Biochemist: How does a small helical protein grip a surface that mixes exposed greasy side chains with amides and charges of both signs? That is the problem posed by this site on interferon phi 2 from Lepisosteus oculatus.

The target is: MALEGSLWLCVVFCLSQAWAMPTRCAFREHLIEVSLNLLKDMGDGFPKECLSDNVVIAFPAEAYEFADDTQETQKEDFEIAIYKTLNSTDALFENEGRPTSWGQRAVDEFQNLVFRQVQDFNTCVPGIREDVETTGNSSAAYRITLLKTYFQKMENVLQEKNYSSCAWEIIRKELLGILQVILDKNAEIVVRA

The starting minibinder is: MTQDEIYQSVLRKLRKHGIKNPSIEDYFKFADEFYEENKDDFDLDEAYETLEDFKEAVKAYFA

Co-folded model of the target and the binder:
């Protein structure tokens, strides 16, 4: 084999091997599904004693909507919304007061898996963190604003209820809904593609 | 030892230390820790090559 004639191919092959840290880009439906299951498994159903504490938070469904046409920009905007969701979830779990009744192993694995997904986006989509943090960037700005508002409302629920177990069960219920919507909307995008 | 095993260990350490925007040095430090902590469980030459391959992959991300 002419290795000199293959030197450029070796460089290209070695650069493509730079993606040997886990898998190709970025959003992976399976990881969302495992995250959802871990979130379910860490605790029981919404506790009856928390019903009087429950708060209605406007659900940001429009952040995940895929327009009637399948423009490439809207697919990228959907992935940005997923990134914002995961990054905000990671930040939200830095708060104190999580129920001691939650399975600690499931909580730890959930946090690790969310963190992994955020890092996968950061390494796979250069500049995505800066794009989301500046808020003024591009076609995704509306989705980012909706999600920022939504997660701020969840943070407010924790603060106003003094990081109680019931406040955390409200958060868990909201996150279960969000992850399910992402899975449902992703299935729609795959069919359209 | 696989690159994915190194990556998983690095991610756990990054999270436990609260590092949200890791530098290339953060990746290398925690990859070295995993290698030193676990090298006795693997073929040493293969483990070292896997560590170096992981570091090259990290360099590409920061390029």
């Amino acid at each position: 084999m002419a290795l000199e004639g293959s030197l450029w191919l070796c460089v290209v092959f070695c650069l493509s091997q730079a993606w040997a840290m886990p898998t190709r880009c970025a959003f992976r439906e399976h990881l969302i599904e495992v995250s959802l299951n871990l979130l379910k498994d860490m605790g029981d159903g919404f506790p009856k004693e928390c019903l009087s504490d429950n708060v209605v938070i406007a659900f940001p469904a429009e952040a995940y909507e895929f327009a009637d046409d399948t423009q490439e920009t809207q697919k990228e905007d959907f992935e940005i919304a997923i990134y914002k969701t995961l990054n905000s979830t990671d930040a939200l779990f830095e708060n104190e007061g999580r129920p001691t009744s939650w399975g600690q192993r499931a909580v730890d694995e959930f946090q690790n898996l969310v963190f992994r997904q955020v890092q996968d986006f950061n390494t796979c989509v250069p500049g995505i963190r800066e794009d989301v943090e500046t808020t003024g960037n591009s076609s995704a700005a509306y989705r980012i604003t909706l999600l920022k508002t939504y997660f701020q409302k969840m943070e407010n629920v924790l603060q106003e209820k003094n990081y109680s177990s019931c406040a955390w069960e409200i958060i868990r219920k909201e996150l279960l809904g969000i992850l399910q919507v992402i899975l449902d909307k992703n299935a729609e995008i795959v069919v359209r593609a | 030892m696989t690159q994915d095993e190194i990556y998983q260990s690095v991610l756990r350490k990054l999270r436990k230390h609260g590092i949200k925007n890791p530098s290339i040095e953060d990746y290398f430090k925690f990859a070295d820790e995993f290698y030193e902590e676990n090298k006795d469980d693997f073929d040493l030459d293969e483990a070292y090559e896997t560590l170096e391959d992981f570091k090259e992959a990290v360099k590409a991300y920061f390029a």

Structural biologist: Nothing here is measured; structures and binding effects alike are model predictions. Each variant is compared with the parent, the best design so far.

Biochemist: What comes of changing binder tyrosine 7 to valine? The tyrosine rests against target Met21 and Pro22 and hydrogen-bonds to Asp120.

Structural biologist: Predicted affinity increases greatly, and this becomes the parent. Valine meets target Trp19, while binder Pro22 reaches target Phe115. The smaller side chain may let the binder settle better.

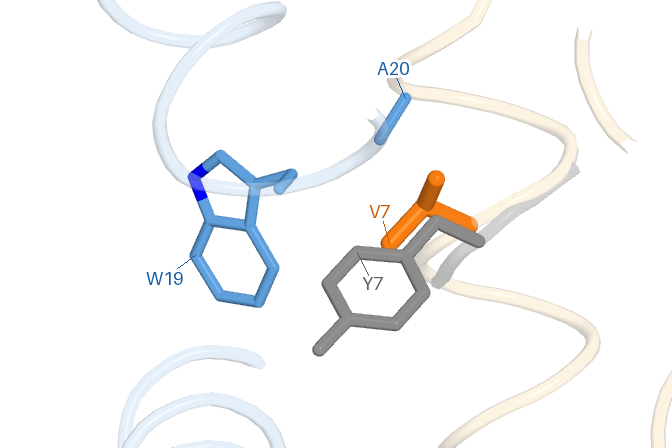
Tyrosine 7 to valine near target Trp19 and Ala20, with the old side chain gray, the new orange and target residues blue. Only one of the repeated predictions is pictured each time, with dashes for its possible hydrogen bonds; only those that persist from model to model count as bonds in the text.

Biochemist: And leucine 14 to lysine? The leucine lies against target Phe115.

Structural biologist: Predicted affinity decreases, so leucine stays. The binder sits differently, with lysine against target His30. A charge probably suits the phenyl ring poorly.

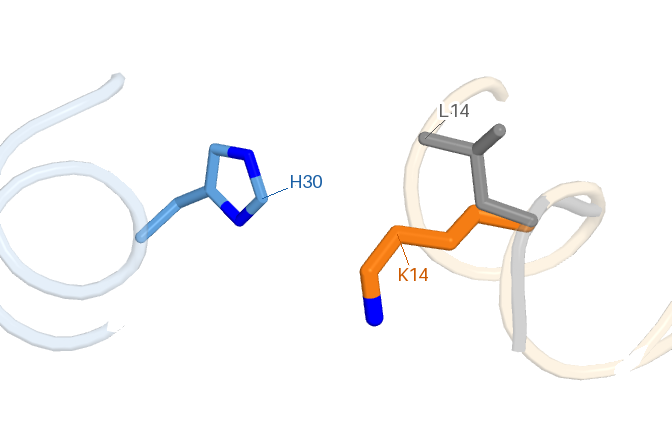
Leucine 14 to lysine, with target His30.

Biochemist: What about leucine 14 to methionine, with isoleucine 24 to glutamine? The isoleucine has no lasting target contact.

Structural biologist: Predicted affinity increases, and both carry forward. Methionine keeps the contact with target Phe115, glutamine finds no partner, and binder Pro22 gains a backbone hydrogen bond to target Gln119. Flexible, nonpolar methionine may fit the ring well, but either mutation could be responsible.

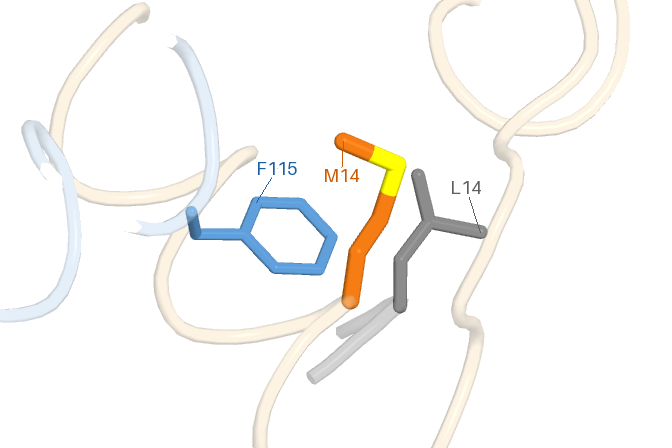
Leucine 14 to methionine beside target Phe115.

Biochemist: Binder Tyr61 touches target Met21 and Thr123 and hydrogen-bonds to Asp120. What does tyrosine 61 to lysine do?

Structural biologist: It sharply decreases predicted affinity. Lysine forms a salt bridge with target Asp120, but the binder shifts, and its Pro22 and Tyr27 lose hydrogen bonds to target Gln119. Here the charge pair apparently cannot cover the losses.

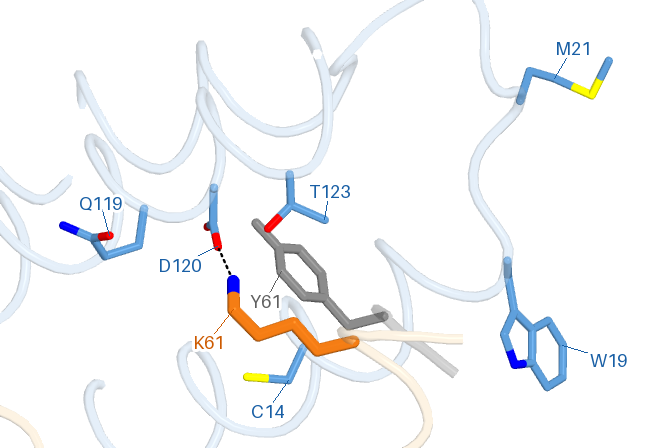
Tyrosine 61 to lysine among target Met21, Gln119, Asp120 and Thr123.

Biochemist: Take tyrosine 27 to leucine with alanine 57 to proline. The tyrosine hydrogen-bonds to target Gln119; the alanine has no regular partner.

Structural biologist: Predicted affinity decreases greatly, and no reliable binding arrangement emerges. Proline may disrupt the third helix, though losing the tyrosine could also be to blame.

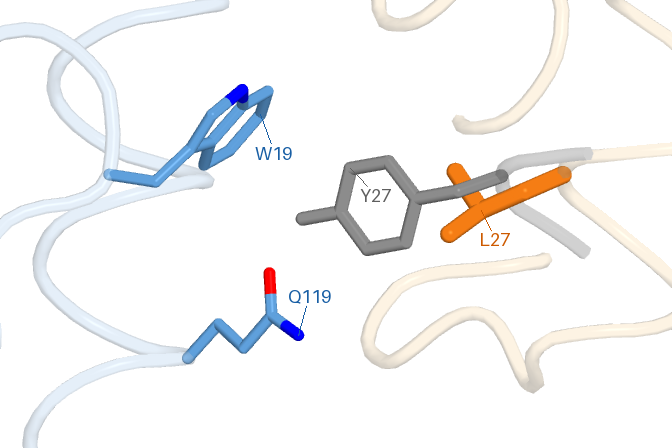
Tyrosine 27 to leucine, overlaid on the parent's pose near target Trp19 and Gln119.

Biochemist: How about alanine 57 to valine with phenylalanine 62 to methionine? The phenylalanine only grazes target Gln119.

Structural biologist: The pair decreases predicted affinity. Valine brushes target Met21 and methionine brushes Arg24, while binder Pro22 and Tyr27 lose their hydrogen bonds to target Gln119, probably a poor trade.

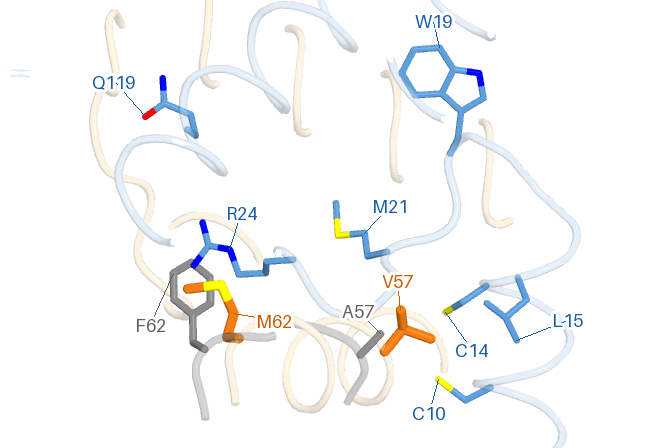
Alanine 57 to valine and phenylalanine 62 to methionine, with target Met21, Arg24 and Gln119.

Biochemist: Suppose valine 7 to glutamate accompanies tyrosine 61 to lysine. The valine now just skims target Trp19, and the tyrosine still meets Met21, Asp120 and Thr123.

Structural biologist: Predicted affinity is about unchanged, so the parent stays. The binder shifts, pairing glutamate with target Arg116 and lysine with Asp120. The added salt bridge may offset the lysine's cost.

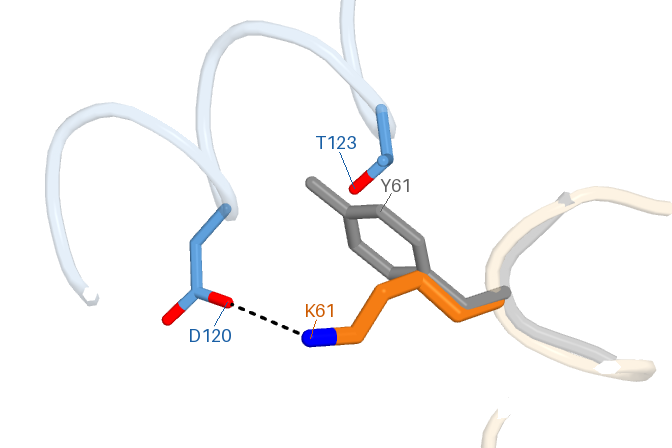
Tyrosine 61 to lysine beside target Asp120 and Thr123.

Biochemist: What of arginine 15 to tyrosine with glutamate 49 to leucine? The arginine pairs with target Asp108, hydrogen-bonds to Asn112 and lies along Gln111 and Phe115; the glutamate holds no target residue.

Structural biologist: There is a large decrease in predicted affinity, with no dependable placement. Losing arginine's charge and hydrogen bonding is the likelier cause, although the mutations are not separated.

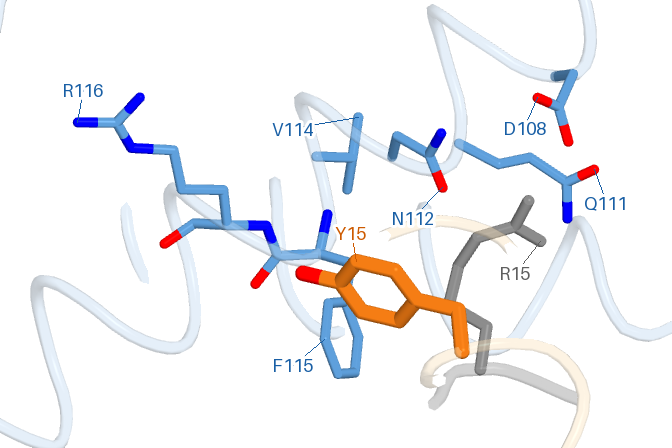
Arginine 15 to tyrosine, overlaid on the parent's pose by target Asp108, Gln111, Asn112 and Phe115.

Biochemist: And tyrosine 27 to phenylalanine alone, at the contact with target Gln119?

Structural biologist: Predicted affinity decreases steeply, and the binder's position becomes uncertain. Only a hydroxyl is removed, so it seems important in this parent, perhaps through its hydrogen bond.

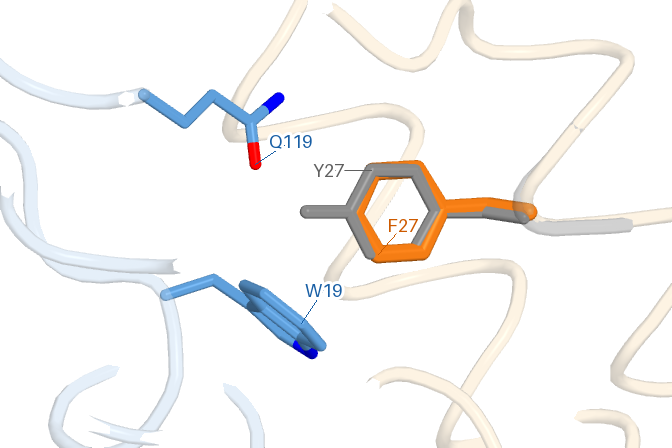
Tyrosine 27 to phenylalanine, overlaid on the parent's pose near target Trp19 and Gln119.

Biochemist: Consider glutamine 3 to aspartate with arginine 12 to leucine. The glutamine has no consistent contact, while the arginine forms a salt bridge with target Asp108.

Structural biologist: Together they decrease predicted affinity. Neither new residue engages the target, and the binder docks differently, plausibly because that salt bridge is gone.

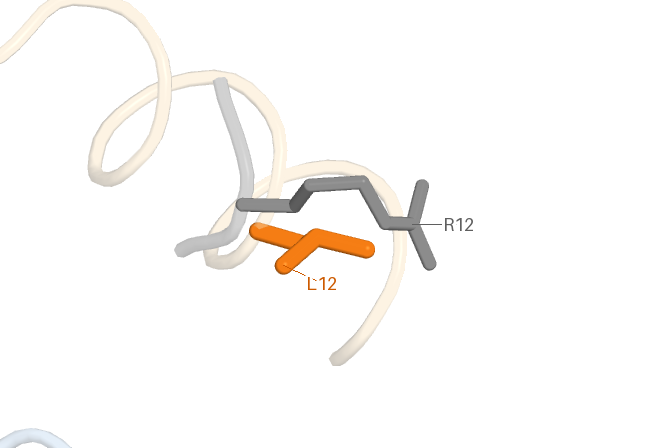
Arginine 12 to leucine, with no target residue close enough to draw.

Biochemist: What about leucine 11 to phenylalanine with tyrosine 61 to aspartate? The leucine touches target Asn112 and Phe115, and the tyrosine Met21, Asp120 and Thr123.

Structural biologist: Predicted affinity decreases greatly. Phenylalanine meets target Phe115, Arg116 and Gln119, while aspartate pairs with Arg24 in a shifted complex. Extra bulk, or an acid replacing the partner of target Asp120, may displace the binder.

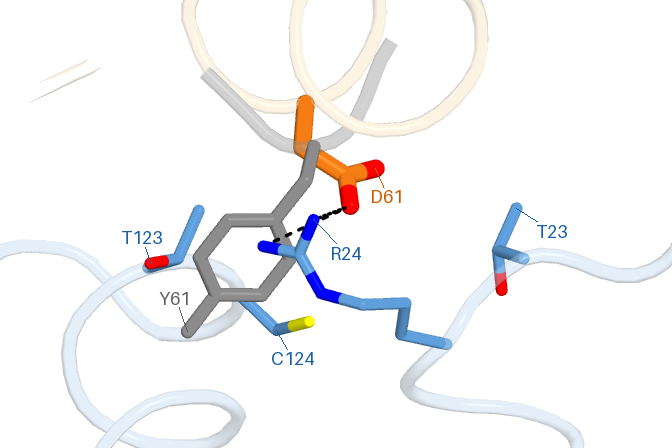
Tyrosine 61 to aspartate near target Thr23, Arg24 and Thr123.

Biochemist: Binder Phe54 has no persistent target contact in this parent. What follows from phenylalanine 54 to leucine?

Structural biologist: A large decrease in predicted affinity, without a trustworthy docking. The contacts don't explain it; the ring might support the binder's own fold.

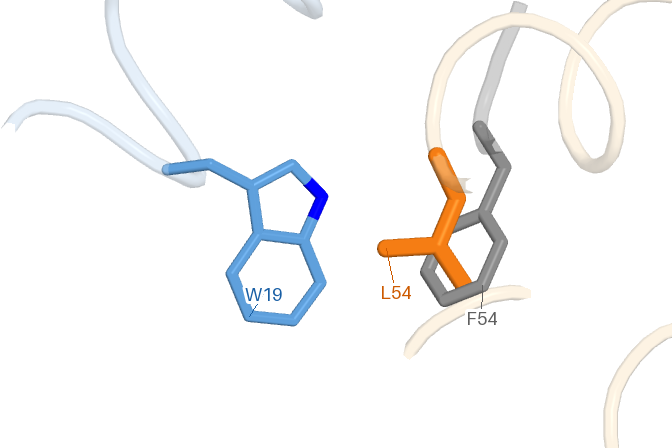
Phenylalanine 54 to leucine, overlaid on the parent's pose near target Trp19.

Biochemist: And proline 22 to alanine with tyrosine 61 to lysine? This loop proline touches target Phe115 and Gln119, and the tyrosine Met21, Asp120 and Thr123.

Structural biologist: Predicted affinity increases, and both are kept. Lysine pairs with target Asp120 and touches Thr123. Binder Ala22 and Lys20 make backbone hydrogen bonds to target Gln119, which binder Tyr27 releases, and the loop reaches target Asn122. Since lysine alone is harmful, alanine makes the difference, perhaps by freeing the loop.

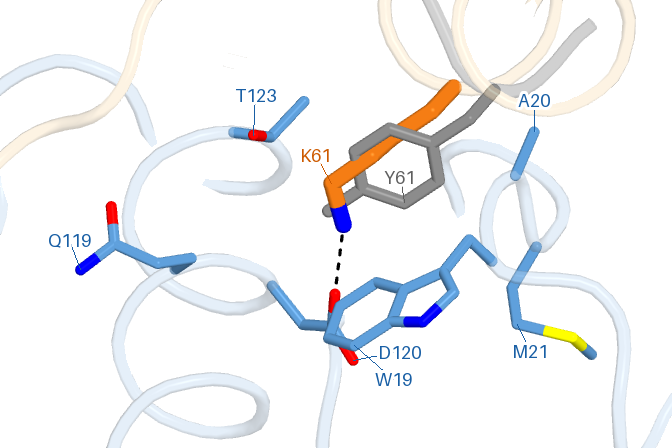
Tyrosine 61 to lysine among target Met21, Gln119, Asp120 and Thr123.

Biochemist: What does threonine 50 to alanine do, where the threonine has no stable target partner?

Structural biologist: Predicted affinity holds about level, so threonine stays. Alanine has no partner either, though binder Tyr27 now touches target Trp19.

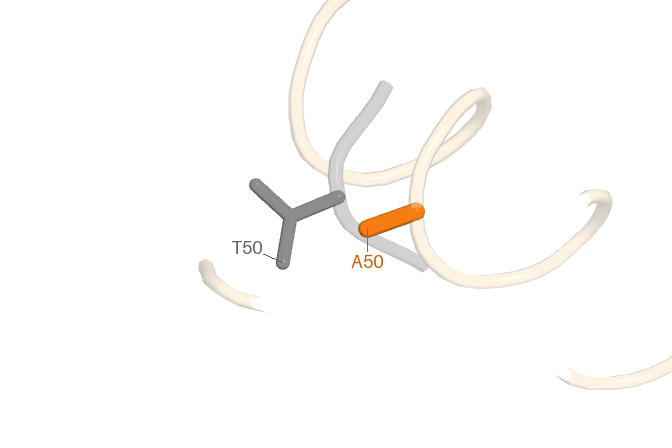
Threonine 50 to alanine, with no target residue near enough to draw.

Biochemist: And arginine 15 to methionine? The arginine still engages target Asp108, Gln111, Asn112 and Phe115.

Structural biologist: Predicted affinity decreases sharply, leaving no convincing complex. This single mutation suggests that a long nonpolar chain cannot replace arginine's charged, hydrogen-bonding tip.

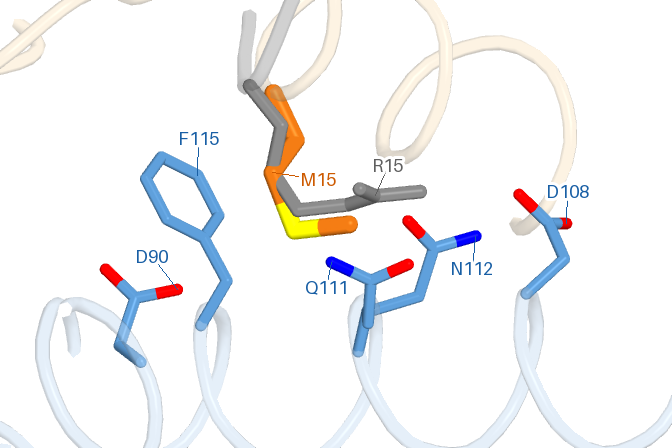
Arginine 15 to methionine, overlaid on the parent's pose by target Asp108, Asn112 and Phe115.

Biochemist: How does lysine 59 to glutamate fare? The lysine makes no sustained target contact.

Structural biologist: It increases predicted affinity and is kept. Glutamate also stays clear of the target, but binder Gln3 gains contacts with target Trp19 and Met21, and binder Asp4 with Trp19. The effect appears indirect, possibly electrostatic.

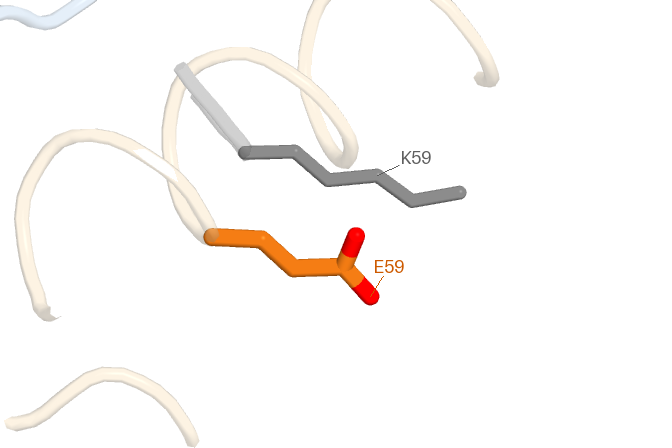
Lysine 59 to glutamate, with no target residue within drawing range.

Biochemist: Which design is best overall?

Structural biologist: That variant, with predicted affinity far above the start. It carries Val7, Met14, Ala22, Gln24, Glu59 and Lys61.

Its sequence is: MTQDEIVQSVLRKMRKHGIKNASQEDYFKFADEFYEENKDDFDLDEAYETLEDFKEAVEAKFA

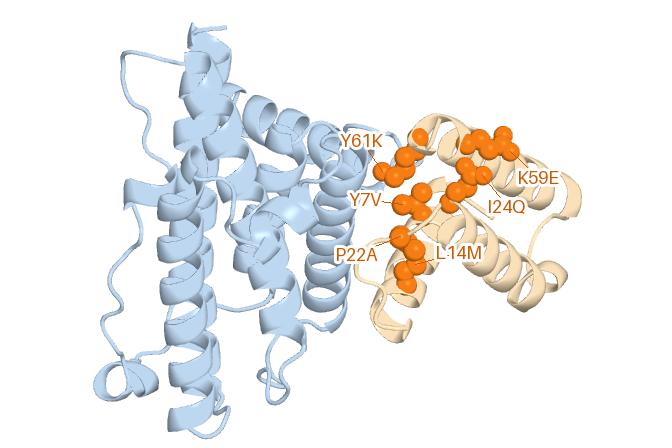
The final complex, target pale blue and binder pale orange, with side chains that differ from the start as orange spheres.

Biochemist: So what does this target want from a binder?

Structural biologist: The predictions favor arginines at binder positions 12 and 15 facing target Asp108, with the clearest evidence at 15. They favor nonpolar side chains at 11 and 14 around target Phe115, and compact valine over tyrosine at 7, beside target Trp19. The binder's loop should offer backbone hydrogen bonds to target Gln119, and lysine at 61 suits target Asp120 when alanine occupies binder position 22.

They disfavor that lysine on its own, lysine at 14, and removing the arginine at 15. Binder Tyr27 and Phe54 also look worth keeping, since even conservative replacements sharply decrease predicted affinity in the parent where they are tried.